# Side-chain changes in a minibinder against an SCP2 domain

Target, an SCP2 domain-containing protein from Gammaproteobacteria: MKFWFLLLILGWRMRWLANHNDAFKEKLEEKDTVLQFRTESAKVARYYIIRDQKVKPCAGLHPKPNMCMSFKDAEYAYRTIMNASKDKMAFMKGMGSKEIVVTGEAQEMMWFMSLIKFFPPKKKKK

Starting minibinder, 64 residues: NEQEFALLLLALYPIAISSRPAGEIVVRQYERRARGNPRLEALVEQFEDMLFDDIEEAEAEANN

Computed backbone of the complex, before any changes:
């Protein structure tokens, strides 16, 4: 449940960023790609269609994602994602230990990693 | 192979981001390993762009 909810929030966050953050919008320029996130068992799975600088969150598994990030289980995924903005090593440690398996194009993987800094909410000053 | 190269670069990101000199060392090392392979060269360039953008943001925040 927790990981599923985080993927729902991730989808909302990316849509908000695509509409309100110019730097994030620039990262989406020329992108026409599908990002899949899942557990190894597929008990939790959501994908995101990124096209025309817009993000469309979808439930389930896409037949042909350009990048797929697979976590060993939902509890691990939740913990890793919750720590990602504070511990830049979290994803990289998981990928090294094979607890996170990324498949697809290497350039898409590198591109997605450049987006991670945007996902935590910033403390906005009024 | 390209994925393994990208994973090695990303594994070094925490060290590379610790200081500008550390970042420059990591990038130079991997530029040498990528020499002659346009796909690997593109990955290093992508990493370099991400890394130094992040370093510049950190330096700007420190100055404010």
């Amino acid at each position: 449940m927790k990981f599923w909810f985080l993927l729902l929030i991730l989808g909302w966050r990316m849509r908000w960023l695509a509409n309100h953050n110019d730097a994030f919008k620039e990262k989406l320029e020329e992108k026409d790609t599908v990002l899949q996130f899942r557990t190894e068992s597929a008990k939790v799975a959501r994908y995101y269609i990124i096209r025309d600088q817009k993000v469309k969150p979808c439930a389930g598994l896409h037949p042909k994602p350009n990048m797929c990030m697979s976590f060993k289980d939902a509890e691990y995924a939740y913990r890793t994602i919750m720590n990602a903005s504070k511990d830049k090593m979290a994803f990289m440690k998981g990928m090294g230990s094979k607890e996170i398996v990324v498949t697809g194009e290497a350039q898409e993987m590198m591109w997605f990693m450049s987006l991670i800094k945007f996902f935590p909410p910033k403390k906005k000053k009024k | 192979n390209e994925q393994e190269f990208a994973l090695l670069l990303l594994a070094l990101y925490p060290i590379a981001i610790s200081s500008r000199p550390a970042g420059e060392i990591v990038v130079r090392q991997y530029e040498r390993r990528a020499r002659g392979n346009p796909r690997l060269e593109a990955l290093v360039e992508q990493f370099e762009d991400m890394l130094f953008d992040d370093i510049e943001e950190a330096e700007a925040e420190a100055n404010n």

The site was largely helical and rich in methionine. On the binder's helix 1, L7, L9, L10 and P14 covered target M89, M92, M95, M109, M110 and M113, while Q3 hydrogen-bonded to the backbone of target G104. On helix 3, L43, Q46, F47 and M50 lay along target A106, Q107, M110, M113 and S114, and D54 and E57 formed salt bridges with target K117.

All structures and binding effects here were computed, not measured. Each mutant was compared with the baseline, the best design up to that point.

## E31R

E31R ranked about level with the starting design and was not kept. Neither side chain at this helix 2 position made steady contact with the target, which probably explains why reversing the charge mattered little.

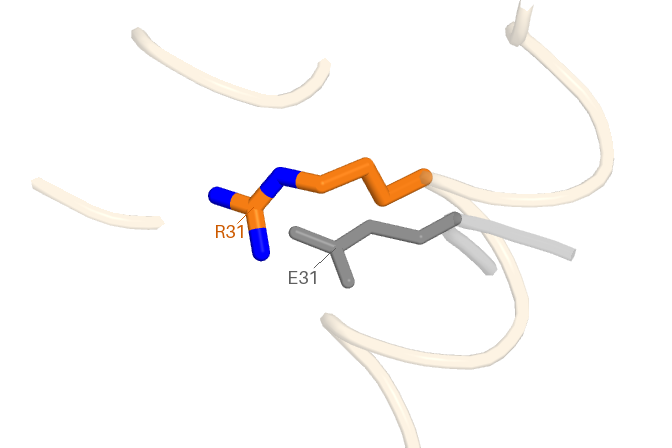
E31R, with no target residue near enough to draw; close-ups show old side chains in gray, new ones in orange and target residues in blue. Dashes in these pictures mark polar contacts in a single prediction; a bond that most other predictions lack is treated as absent in the text.

## L7Y+Y13E

This helix 1 mutant ranked worse and had no reliable pose. L7 had rested on target M95 and M109, where a rigid aromatic ring may fit poorly. Y13 had lacked a steady contact, but the effect of adding a charge there could not be separated out.

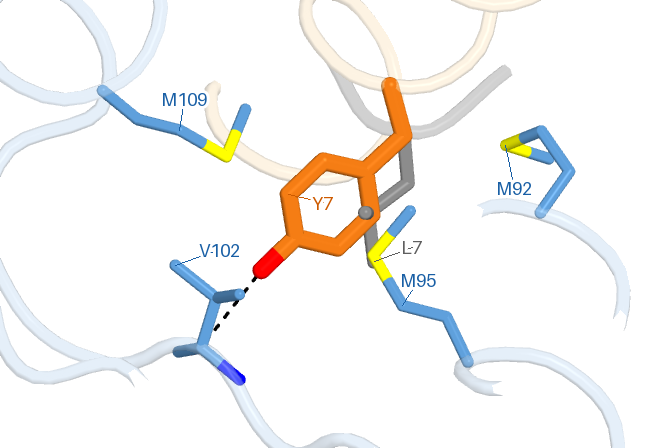
L7Y with target M92, M95, V102 and M109.

## F47L+D54W

F47L+D54W ranked worse, and its placement on the target was uncertain. On helix 3, F47 had touched target M110 and D54 had paired with target K117. Leucine offers less surface and tryptophan cannot form a salt bridge, so either change could have contributed.

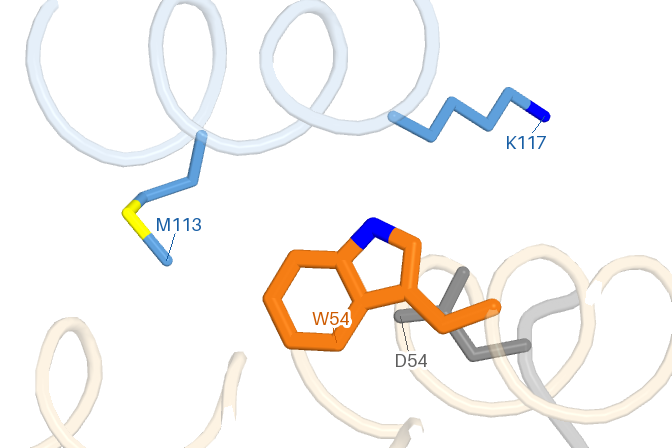
D54W with target M113 and K117.

## L9Q

On its own, L9Q ranked worse, leaving no dependable model of the complex. L9 had packed from helix 1 against target M110. A polar amide is probably a poor partner for that nonpolar side chain.

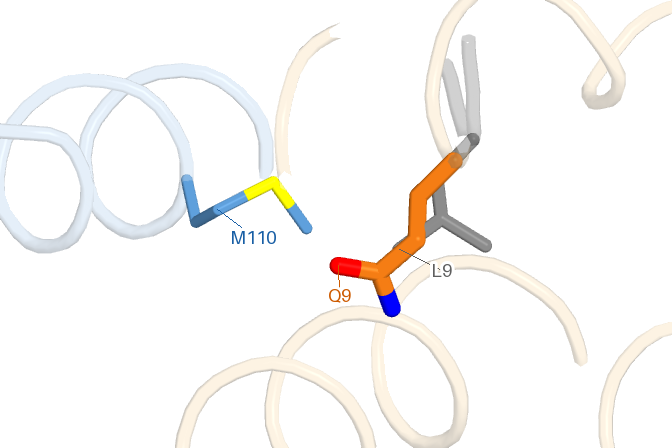
L9Q with target M110.

## L43R+Q46H

The mutant carrying L43R+Q46H ranked worse and could not be placed with confidence. On helix 3, L43 had covered target A106 and Q107, while Q46 had touched Q107 and M110 and hydrogen-bonded to the Q107 backbone. Arginine may have brought charge into a packed region, or histidine may have missed the hydrogen bond.

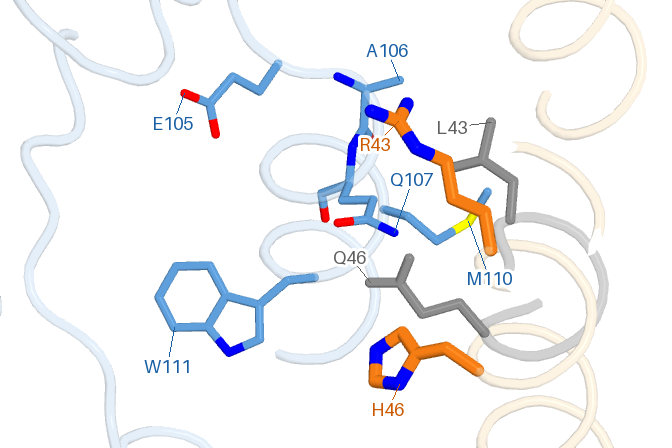
L43R+Q46H, overlaid on the baseline pose, with target E105, A106, Q107, M110 and W111.

## D54F

D54F ranked worse, with no trustworthy pose. This single change removed the helix 3 carboxylate that had paired with target K117. Together with the earlier D54W mutant, it suggested that an aromatic ring is a poor substitute for that salt bridge.

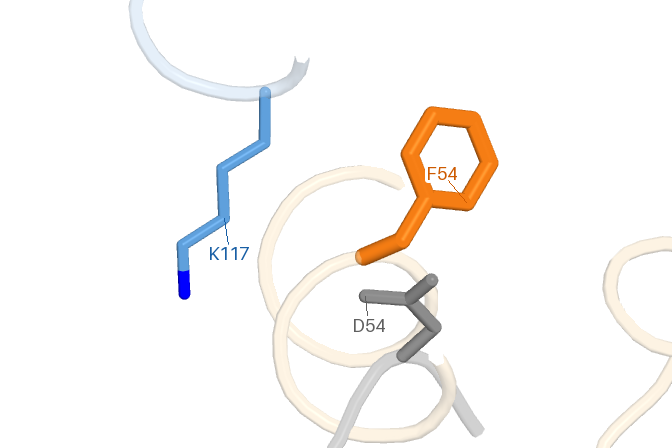
D54F with target K117.

## Q3Y+Y13F

Together, these helix 1 changes ranked worse, and the binding mode was unresolved. Tyrosine replaced the Q3 amide that had bonded to the backbone of target G104, a plausible cost. Y13F removed only a hydroxyl from a residue without steady contacts, but was not tested alone.

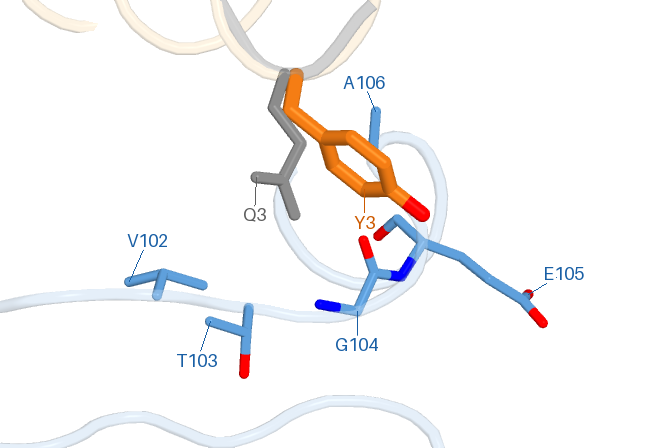
Q3Y, overlaid on the baseline pose, with target V102, T103, G104, E105 and A106.

## L10Y+P14W

L10Y+P14W ranked worse and yielded no convincing pose. L10 had sat among target M92, M109, M110 and M113, and P14, further along helix 1, had met target M89. Two large rings may have crowded this surface.

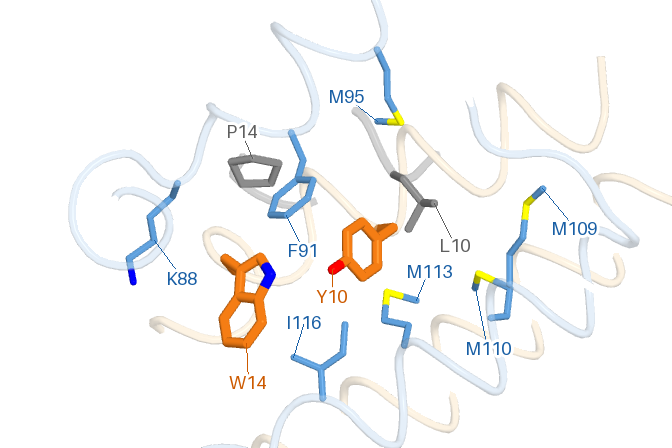
L10Y+P14W with target K88, F91, M95, M109, M110, M113 and I116.

## E2S

The ranking was essentially unchanged by E2S, which was not retained. At the start of helix 1, glutamate and serine both only grazed target A106, so there was apparently little to gain or lose.

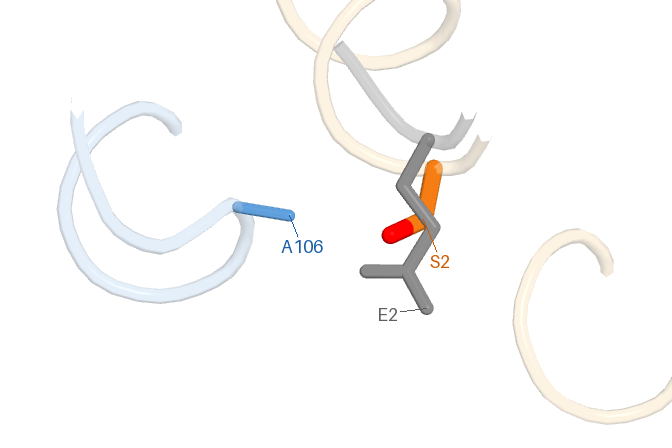
E2S with target A106.

## A11M+D54E

This pair ranked worse, and its pose was uncertain. A11 on helix 1 had only brushed target M92, and methionine may have been too long for the space. D54E kept the charge facing target K117 but lengthened the side chain, possibly upsetting the salt bridge geometry. Neither change was isolated.

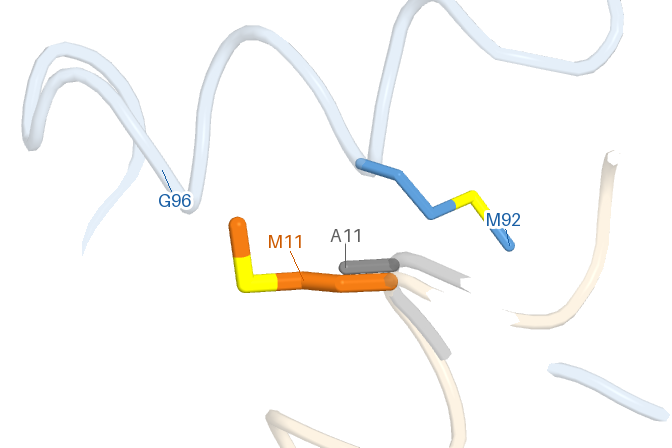
A11M with target M92 and G96.

## A6V+A22L

A6V+A22L ranked far better and became the baseline. On helix 1, A6 had scarcely reached target A106, M109 and M110, whereas V6 packed against them. Position 22 on helix 2 had no steady contact before or after. Valine filling a nonpolar gap is the likelier explanation, although a contribution from L22 could not be excluded.

The pose also shifted. Binder L10 gained target V102, A11 gained M95 and Y13 gained I116. Meanwhile L10 left target M110, L43 left Q107, and Q46 lost its bond to the Q107 backbone.

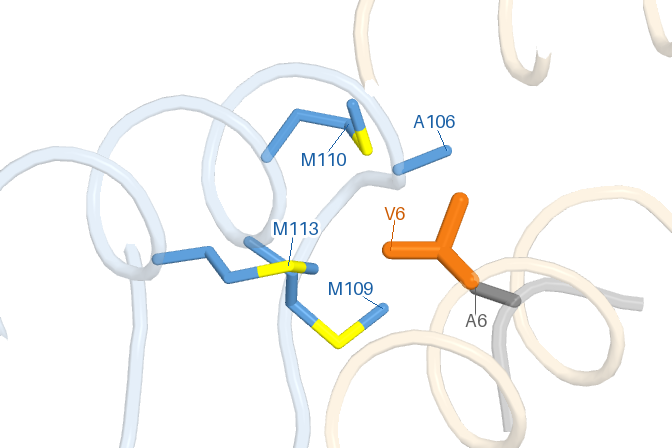
A6V with target A106, M109, M110 and M113.

## Q3M+L10A

Against the new baseline, Q3M+L10A ranked far worse. On helix 1, M3 spread over target V102, T103, G104, A106 and M109 but lost glutamine's hydrogen bond to G104. A10 kept target M113 and no longer reached V102.

Binder A11 also lost target M95, and Y13 lost M113 and I116, while L43 regained Q107 and F47 regained M110. The added packing apparently did not offset a looser helix 1, though which change cost more remained unknown.

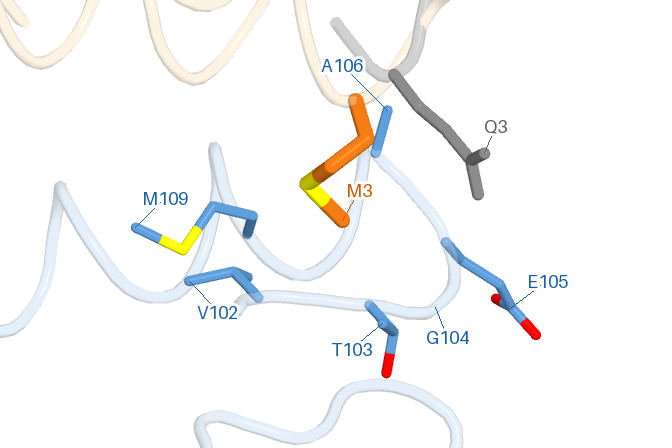
Q3M with target V102, T103, G104, E105, A106 and M109.

## L9I+Y13A

This mutant ranked far worse, with no reliable placement. In the baseline, L9 only skimmed target M113, but Y13 lay against M113 and I116. Removing the ring probably gave up useful packing, and β-branched isoleucine may also have suited helix 1 less well.

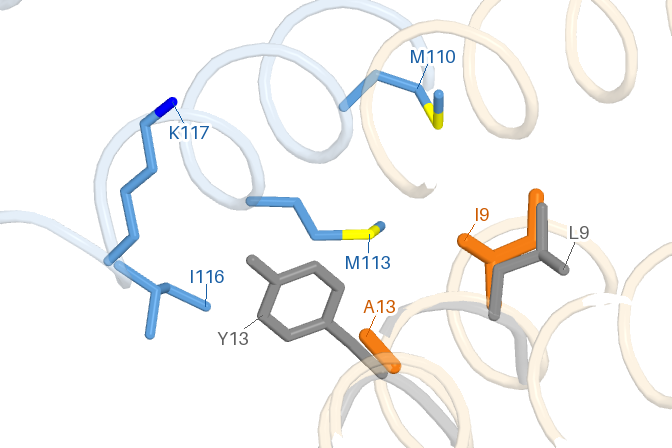
L9I+Y13A, overlaid on the baseline pose, with target M110, M113, I116 and K117.

## Q46L

Q46L alone ranked far worse and left the pose in doubt. Even after the shift, this helix 3 glutamine had hydrogen-bonded to target Q107. Leucine's side chain cannot do so, suggesting that the amide mattered at this edge of the site.

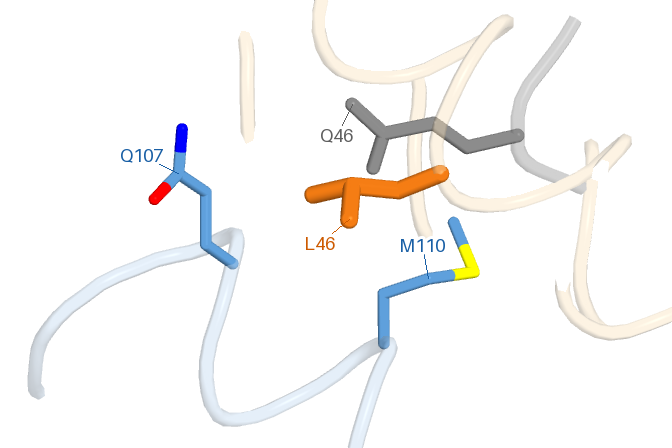
Q46L with target Q107 and M110.

## Y30L+E56A

Y30L+E56A ranked better, and both changes were carried forward. Neither position 30 on helix 2 nor position 56 on helix 3 touched the target steadily, before or after. Elsewhere, binder L9 and L43 gained packing on target M110. A small adjustment of the helices is possible, but the contacts did not show how either change helped.

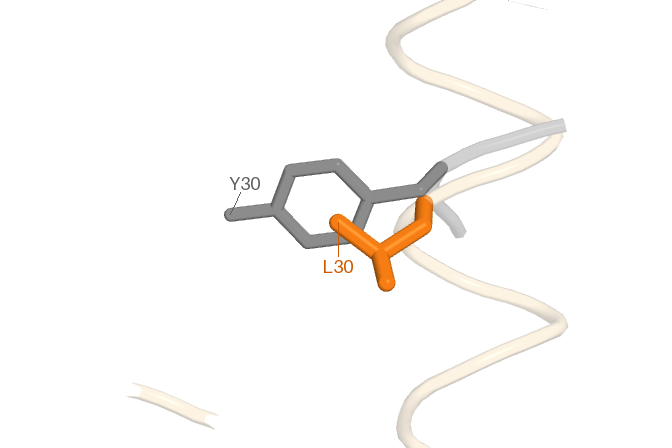
Y30L, with no target residue near enough to draw.

## L43M+Q46S

These helix 3 changes ranked far worse, and no dependable pose emerged. L43 and Q46 had both leaned on target M110, with Q46 also bonding to Q107. Serine is polar but probably too short to do either job. L43M was not tested separately, but every mutant that replaced Q46 had ranked worse.

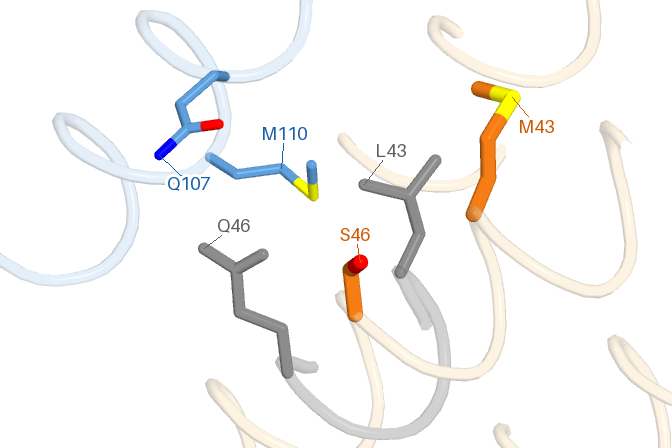
L43M+Q46S with target Q107 and M110.

## L7R

L7R ranked better and was adopted. On helix 1, L7 had packed against target M95, V102 and M109. R7 kept M95 and M109 and exchanged the V102 packing for a hydrogen bond to that residue's backbone. Arginine's flexible stem can lie along methionines while its tip reaches a carbonyl, a combination that leucine lacks and the rigid tyrosine tried earlier may not have matched.

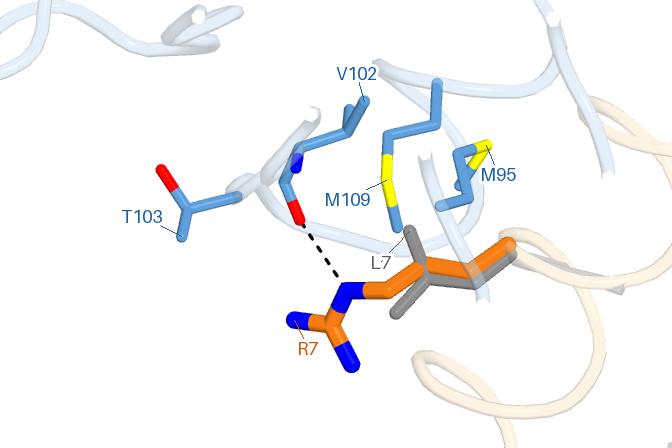
L7R with target M95, V102, T103 and M109.

## Final design

The best design, A6V+L7R+A22L+Y30L+E56A, ranked far better than the start and had a confidently predicted interface.

Final sequence: NEQEFVRLLLALYPIAISSRPLGEIVVRQLERRARGNPRLEALVEQFEDMLFDDIAEAEAEANN

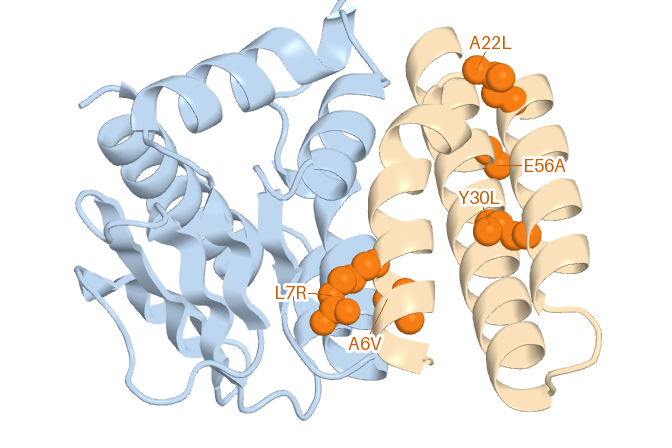
The final complex, with the target in pale blue, the binder in pale orange and side chains that differ from the start as orange spheres.

## What this target wants

The predictions favored closely fitted nonpolar side chains along binder helix 1: V6 against target A106, M109 and M110, L9 against M110 and M113, L10 against V102, F112 and M113, and Y13 against M113 and I116. Binder A11, I15 and S18 extended coverage over target K88, M89 and M92, and helix 3 added L43, F47 and M50 over M110, M113 and S114.

Around that patch, they favored polar groups with specific partners: binder Q3 and R7 for the backbones of target G104 and V102, and D54 and E57 for target K117. Glutamine was preferred at binder position 46, although the final model showed it packing on target M110 without the earlier bond to Q107.

The predictions argued against glutamine at binder position 9, leucine at 46 and an aromatic ring at 54. Less certainly, because the changes came in pairs, they disfavored replacing Q3, shrinking L10 or Y13, and putting large rings at positions 7, 10 or 14.